Researcher: The target is a SAM-dependent methyltransferase from Ilyobacter.

Target sequence: MTEKEILEKTVAFLEELGKKAGNMMPGDQRKYLARYSIGSMESLRRFWKYKKKQLDDIKGGQCGRFGPKRKSSS

Starting binder: MSREELLIILLILLILILELMLEGNPKKKKEIKENLKRAKKIRKYVEKNADKMSKKTIKRMIKVHGKGMEAIQKGEATFKDLIDELEKEINN

This is the structural model for those sequences.
């Protein structure tokens, strides 16, 4: 498995956890997430955001530019 | 998702936690970097050797990870303790 493939599966996994855990009562939610090293829905969201950014960077979602910051809006 | 893929994802999450701790705790930087290096080695080993690893070993590593993280949350173990246990599984 390539680094990109593993990262894609990680992001998909965190999204699936968020969907499943979001439908649970708070006590069940905490138990469920703990099995995967996640302490809360907030931590899950943070992990997802961080890994999603890494995945987007690998996919080349934004072009790297020499020198000053690239203008993002026109 | 296979057990091997689940173990790899759990190791990736462990690495992410350690990376976030490194940013948030510069005074323990050396200790956290050592744990991070070891966790990355375990991840790479599993990625390269999953086909050769027994299903029992993979299953034990998933169990060790879950129990270790619970113990860490309770303040009963450290990340070093968890990494030590995971390394035993791949070195034996």
């Amino acid at each position: 498995m390539t680094e990109k493939e593993i990262l894609e599966k990680t992001v998909a996994f965190l999204e699936e956890l968020g969907k499943k855990a979001g439908n649970m009562m708070p006590g069940d939610q905490r138990k469920y997430l703990a099995r995967y090293s996640i302490g809360s829905m907030e931590s899950l969201r943070r992990f997802w955001k961080y890994k999603k950014k890494q995945l987007d960077d690998i996919k080349g979602g934004q072009c790297g530019r020499f020198g000053p910051k690239r203008k993002s809006s026109s | 998702m296979s057990r091997e893929e689940l173990l790899i994802i759990l190791l990736i999450l462990l690495i992410l936690i350690l990376e976030l701790m490194l940013e948030g705790n510069p005074k323990k930087k050396k200790e956290i970097k050592e744990n991070l290096k070891r966790a990355k080695k375990i991840r790479k080993y599993v990625e390269k050797n999953a086909d050769k690893m027994s299903k029992k070993t993979i299953k034990r590593m998933i169990k060790v990870h879950g129990k270790g993280m619970e113990a860490i949350q309770k303040g009963e173990a450290t990340f070093k303790d968890l990494i030590d246990e995971l390394e035993k599984e791949i070195n034996n």

Modeller: All structures and outcomes here are computed predictions, plausible but untested by measurement.

Researcher: Is binding enhanced by Glu19Gln, in the binder's first helix?

Modeller: No, predicted binding is essentially unaltered. Both side chains only graze the target's Tyr50, so the charge seems to matter little. The starting design remains the incumbent, our best so far.

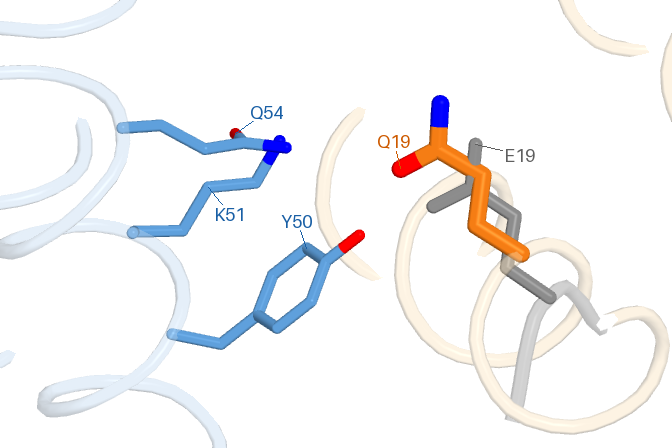
Glu19Gln near Tyr50, Lys51 and Gln54, with the old side chain gray, the new one orange and target residues blue. These views use one predicted model apiece and draw its polar contacts as dashes; the text follows the consensus of the predictions, so the two can differ.

Researcher: Does Leu13Arg, in the same helix, enhance binding?

Modeller: No, it reduces predicted binding. Leucine rests against the target's Phe13 and Leu14, while the mutant has no reliable placement. A charge probably suits this greasy patch poorly.

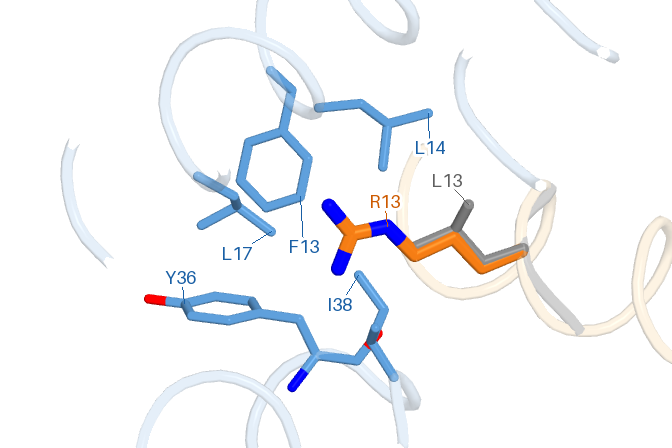
Leu13Arg overlaid on the incumbent's pose, near target Phe13, Leu14 and Tyr36.

Researcher: If Leu6Val/Leu10Glu were the only difference from the incumbent, would binding remain the same?

Modeller: No, it would be expected to decrease. Leu6 lies against the target's Phe13 and Leu10 against its Tyr36. The mutant's position is uncertain, and either shortening one leucine or charging the other could spoil an aromatic contact.

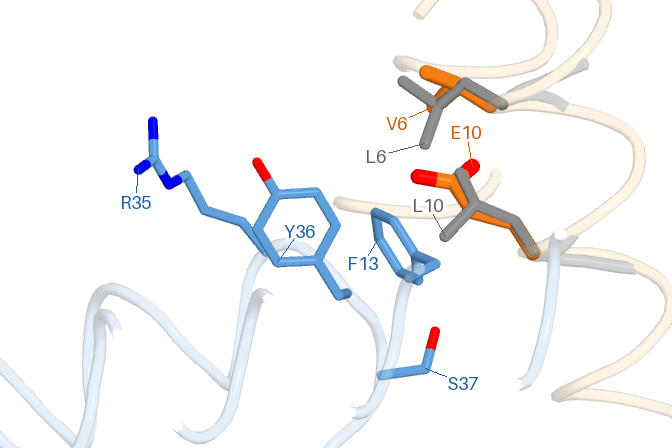
Leu6Val/Leu10Glu overlaid on the incumbent's pose, near target Phe13 and Tyr36.

Researcher: Is binding enhanced by Ile12Val/Glu23Thr?

Modeller: No, modelled binding is diminished. In the incumbent, Ile12 meets the target's Ile6 and Glu23 just brushes its Tyr50. The mutant has no dependable fit to show which change is responsible.

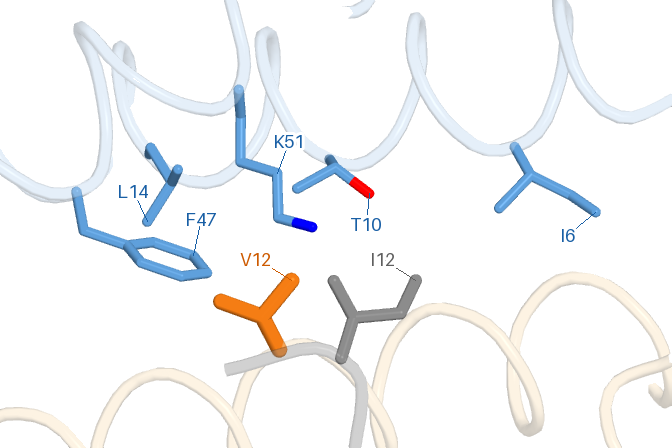
Ile12Val near target Ile6, Thr10 and Lys51.

Researcher: Does Glu5Thr/Ile9Arg enhance binding?

Modeller: No, it reduces computed binding. Glu5 touches the target's Met1 and forms a salt bridge with its Lys9, while Ile9 sits against its Lys9, Thr10 and Phe13. The mutant cannot be placed confidently. Arginine may be unwelcome beside a lysine and an aromatic ring, though the changes are not separated.

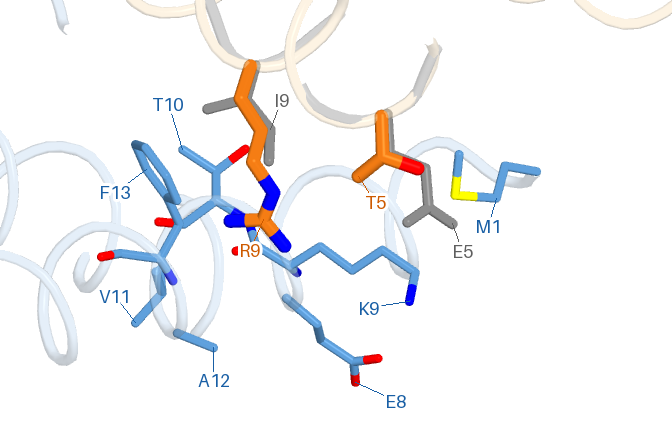
Glu5Thr/Ile9Arg overlaid on the incumbent's pose, near target Met1, Lys9, Thr10 and Phe13.

Researcher: With only Met69Gln/Gln73Ser, in the third helix, would binding remain the same?

Modeller: Yes, about the same is predicted. Gln69 replaces methionine's packing against the target's loop residue Ser37 with a hydrogen bond, but the binder's His65 loses its own bond to that serine, perhaps an even trade. Position 73 is peripheral either way.

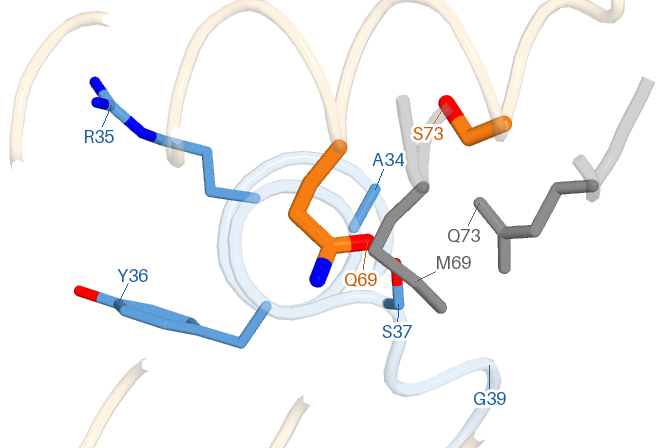
Met69Gln/Gln73Ser near target Ala34, Ser37 and Gly39.

Researcher: Is binding enhanced by Met1Ala/Leu16Ala?

Modeller: No, predicted binding is diminished. The binder's Met1, ahead of the first helix, covers target Phe13, and Leu16 nestles against target Phe47, Tyr50 and Lys51. No clear arrangement emerges for the mutant, plausibly because the alanines offer too little nonpolar surface.

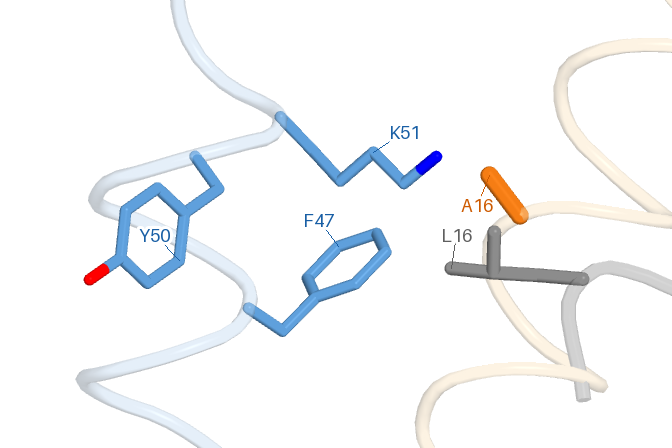
Leu16Ala near target Phe47, Tyr50 and Lys51.

Researcher: Does Ile9Ala enhance binding?

Modeller: No, it reduces modelled binding and leaves the binder's placement unresolved. A lone methyl group presumably cannot match isoleucine's reach across the target's Lys9, Thr10 and Phe13.

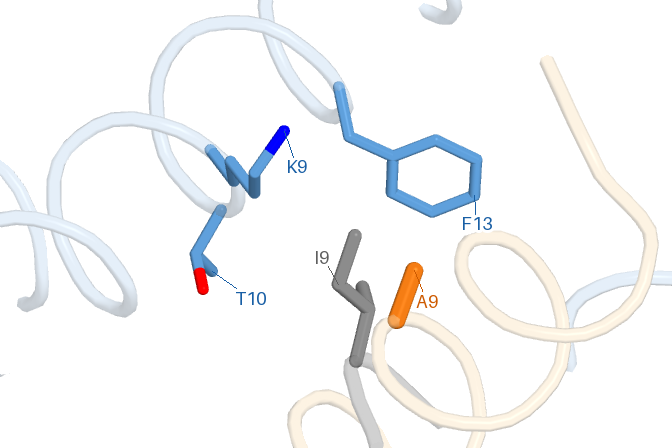
Ile9Ala near target Lys9, Thr10 and Phe13.

Researcher: If Glu5Arg/Leu16Val were the only difference, would binding hold steady?

Modeller: No, it is predicted to fall. Arginine puts a positive charge where glutamate pairs with the target's Lys9, and valine is shorter than the leucine reaching its Phe47 and Tyr50. Either could hurt, and the mutant's geometry is too uncertain to tell.

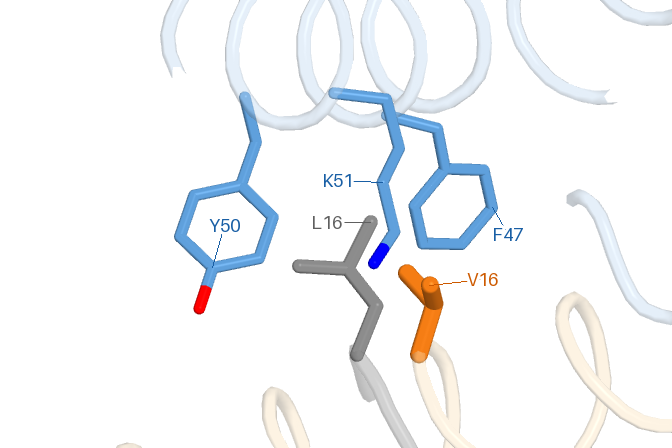
Leu16Val near target Phe47, Tyr50 and Lys51.

Researcher: Is binding enhanced by Leu10Ala/Ile12Val?

Modeller: No, computed binding is essentially unaltered. Ala10 gives up the target's Tyr36 and skims its Ser37, while Val12 only lightly touches its Ile6, Thr10 and Lys51. Neither original contact looks essential. We keep the starting design.

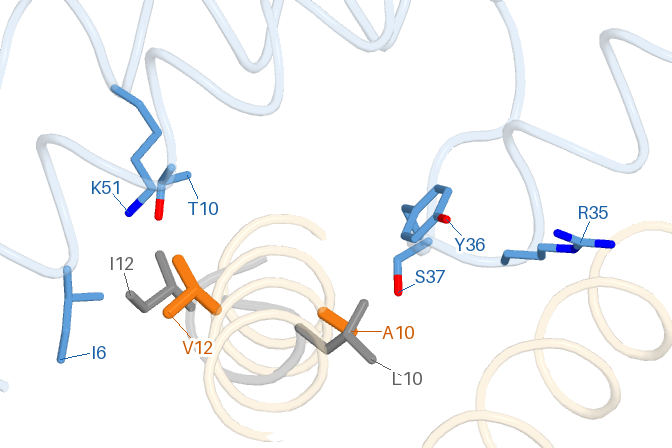
Leu10Ala/Ile12Val near target Ile6, Thr10, Tyr36 and Ser37.

Researcher: Does Ile12Trp/Glu47Lys enhance binding?

Modeller: No, it reduces predicted binding. Both original residues touch the target's Ile6, and Glu47, on the second helix, also sits near the like-charged target Glu3. Lysine should ease that repulsion, so tryptophan's bulk is a suspect, but the mutant gives no trustworthy structure to check.

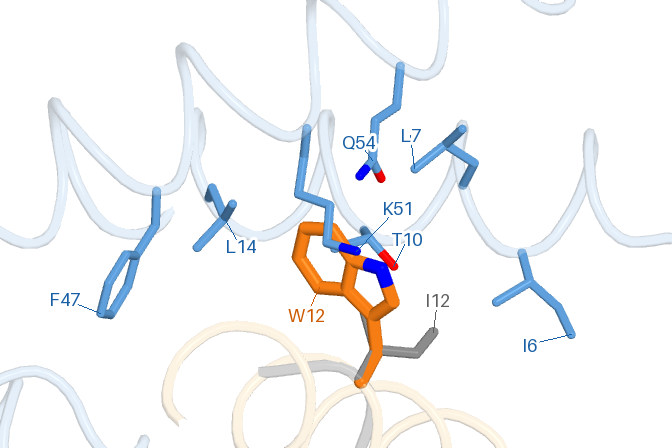
Ile12Trp overlaid on the incumbent's pose, near target Ile6, Thr10, Phe47 and Lys51.

Researcher: With just Ile12Leu/Leu20Tyr, would binding remain the same?

Modeller: No, a decrease is expected. Ile12 contacts the target's Ile6 and Leu20 its Phe47, whereas the mutant finds no settled position. Different branching at 12 or a larger ring at 20 might disturb the fit.

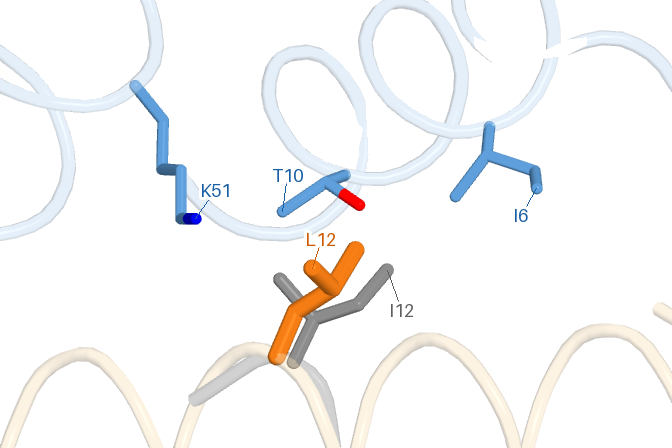
Ile12Leu near target Ile6, Thr10 and Lys51.

Researcher: Is binding enhanced by Ile17Asp, in the first helix?

Modeller: Yes, predicted binding is enhanced, and this mutant becomes the incumbent. Isoleucine touches the target's Ser37 and Phe47, and aspartate keeps only Phe47, while the binder's Leu20 gains contact with target Arg46. The shorter side chain may let the helix settle differently. The contacts show no clear role for its charge.

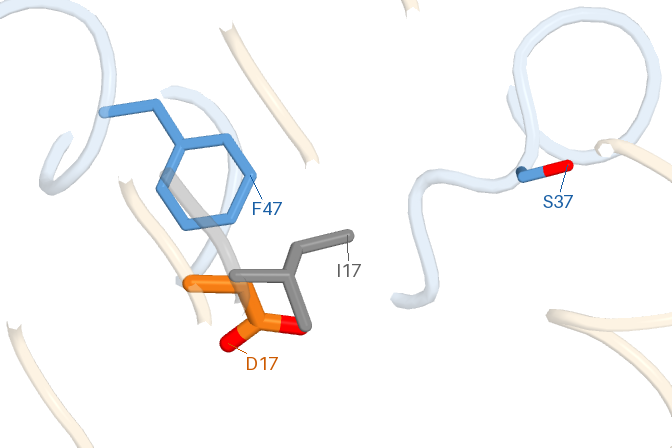
Ile17Asp near target Ser37 and Phe47.

Researcher: Does Ile12Thr/Ile83Leu enhance binding?

Modeller: Yes, it enhances modelled binding, and both changes carry forward. In the incumbent, Ile12 touches the target's Ile6 and Lys51. Thr12 keeps only Ile6, and the binder's Ile8 now reaches target Met1 and Ile6, perhaps given room by the smaller neighbour. Position 83, in the fourth helix, has no lasting target contact either way, though an indirect effect is possible.

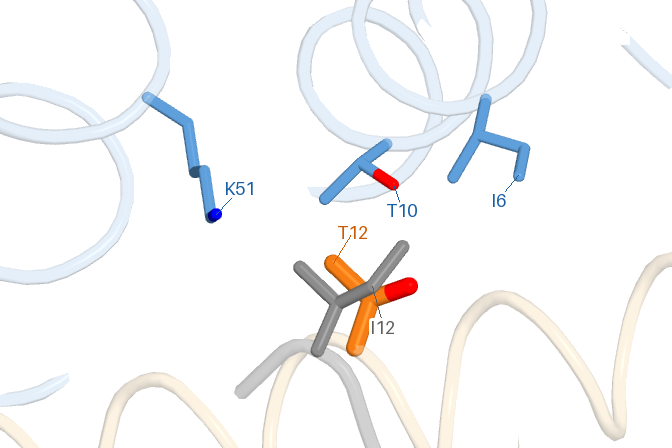
Ile12Thr near target Ile6, Thr10 and Lys51.

Researcher: If Glu34Lys/Glu47Ile, both in the second helix, were the only difference, would binding remain the same?

Modeller: No, it is predicted to increase greatly, making this the incumbent. Ile47 keeps the contact with target Ile6, now with a nonpolar side chain and no repulsion from target Glu3. The binder's Arg43 gains Ile6 as Thr12 loses it, and Leu13 gains target Phe47. Position 34 makes no steady contact, so 47 is the likelier cause, though it is not tested alone.

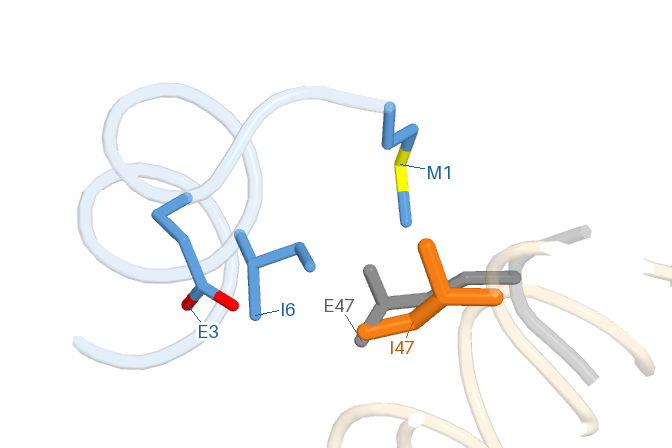
Glu47Ile near target Met1, Glu3 and Ile6.

Researcher: Is binding enhanced by Glu5Thr/Ile9Phe?

Modeller: Yes, computed binding is enhanced, and both changes are kept. Thr5 loses the salt bridge and hardly meets the target's Met1 and Lys9. Phe9 keeps target Thr10 and Phe13 and trades Lys9 for Leu14. The binder's Leu13 gains target Ile38, while Leu6 leaves Phe13. Given the arginine and alanine mutants, I infer that position 9 favors nonpolar bulk, although phenylalanine's share is not isolated.

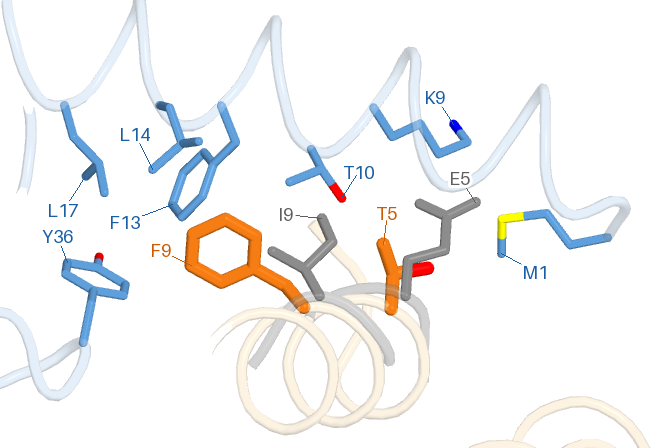
Glu5Thr/Ile9Phe near target Lys9, Thr10, Phe13 and Leu14.

Researcher: Does Asp17Glu enhance binding?

Modeller: No, it sharply reduces predicted binding, so Asp17 stays. Aspartate rests against the target's Phe47, which glutamate scarcely touches. With the charge unchanged, length seems to matter, but this contact alone hardly explains so large a drop.

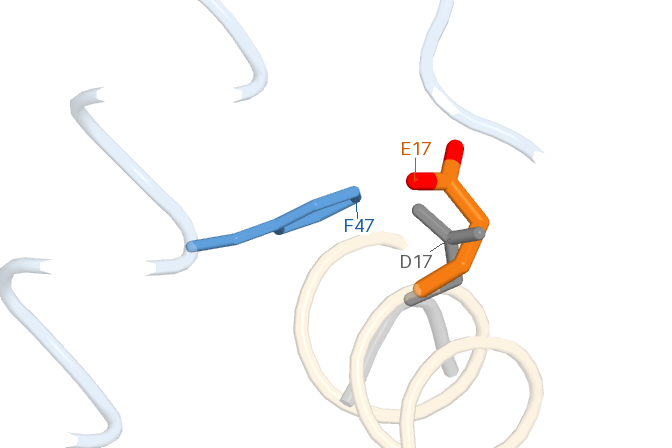
Asp17Glu near target Phe47.

Researcher: Which design is best overall?

Modeller: The one carrying Glu5Thr/Ile9Phe/Ile12Thr/Ile17Asp/Glu34Lys/Glu47Ile/Ile83Leu. It is predicted to bind far better than the start, with a confidently modelled interface.

Final binder: MSRETLLIFLLTLLILDLELMLEGNPKKKKEIKKNLKRAKKIRKYVIKNADKMSKKTIKRMIKVHGKGMEAIQKGEATFKDLLDELEKEINN

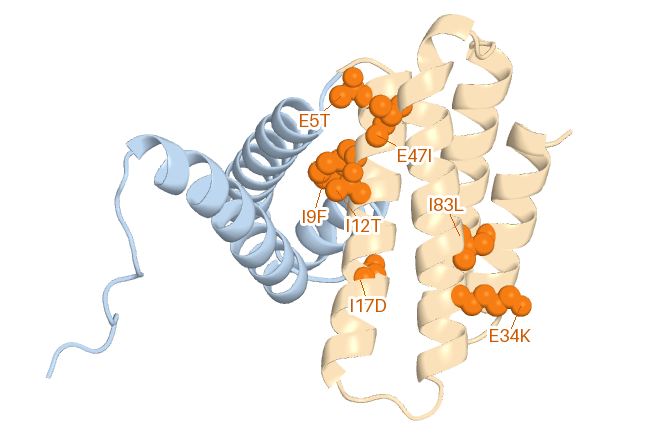
The final complex, with the target pale blue, the binder pale orange and side chains that differ from the start as orange spheres.

Researcher: What does this target want from a binder?

Modeller: The predictions favor a largely nonpolar face on the first helix. That means Phe9 against the target's Thr10, Phe13 and Leu14, and leucines at 13, 16 and 20 around its Phe47, reaching also to its Ile38, Arg46 and Tyr50. Position 17 does best with a short aspartate, and 12 appears to suit a small residue such as threonine.

On the second helix, they favor nonpolar Ile47 against target Ile6, with Arg43 pairing with target Glu3. The binder's His65 and Met69 meet target Ser37, while positions 10, 19, 69 and 73 tolerate some substitution.

They disfavor arginine at 13, alanine at 9 and glutamate at 17. Less certainly, since the evidence comes from paired changes, they argue against arginine at 9, a shorter side chain at 16, large rings at 12 or 20, and an acid at 47.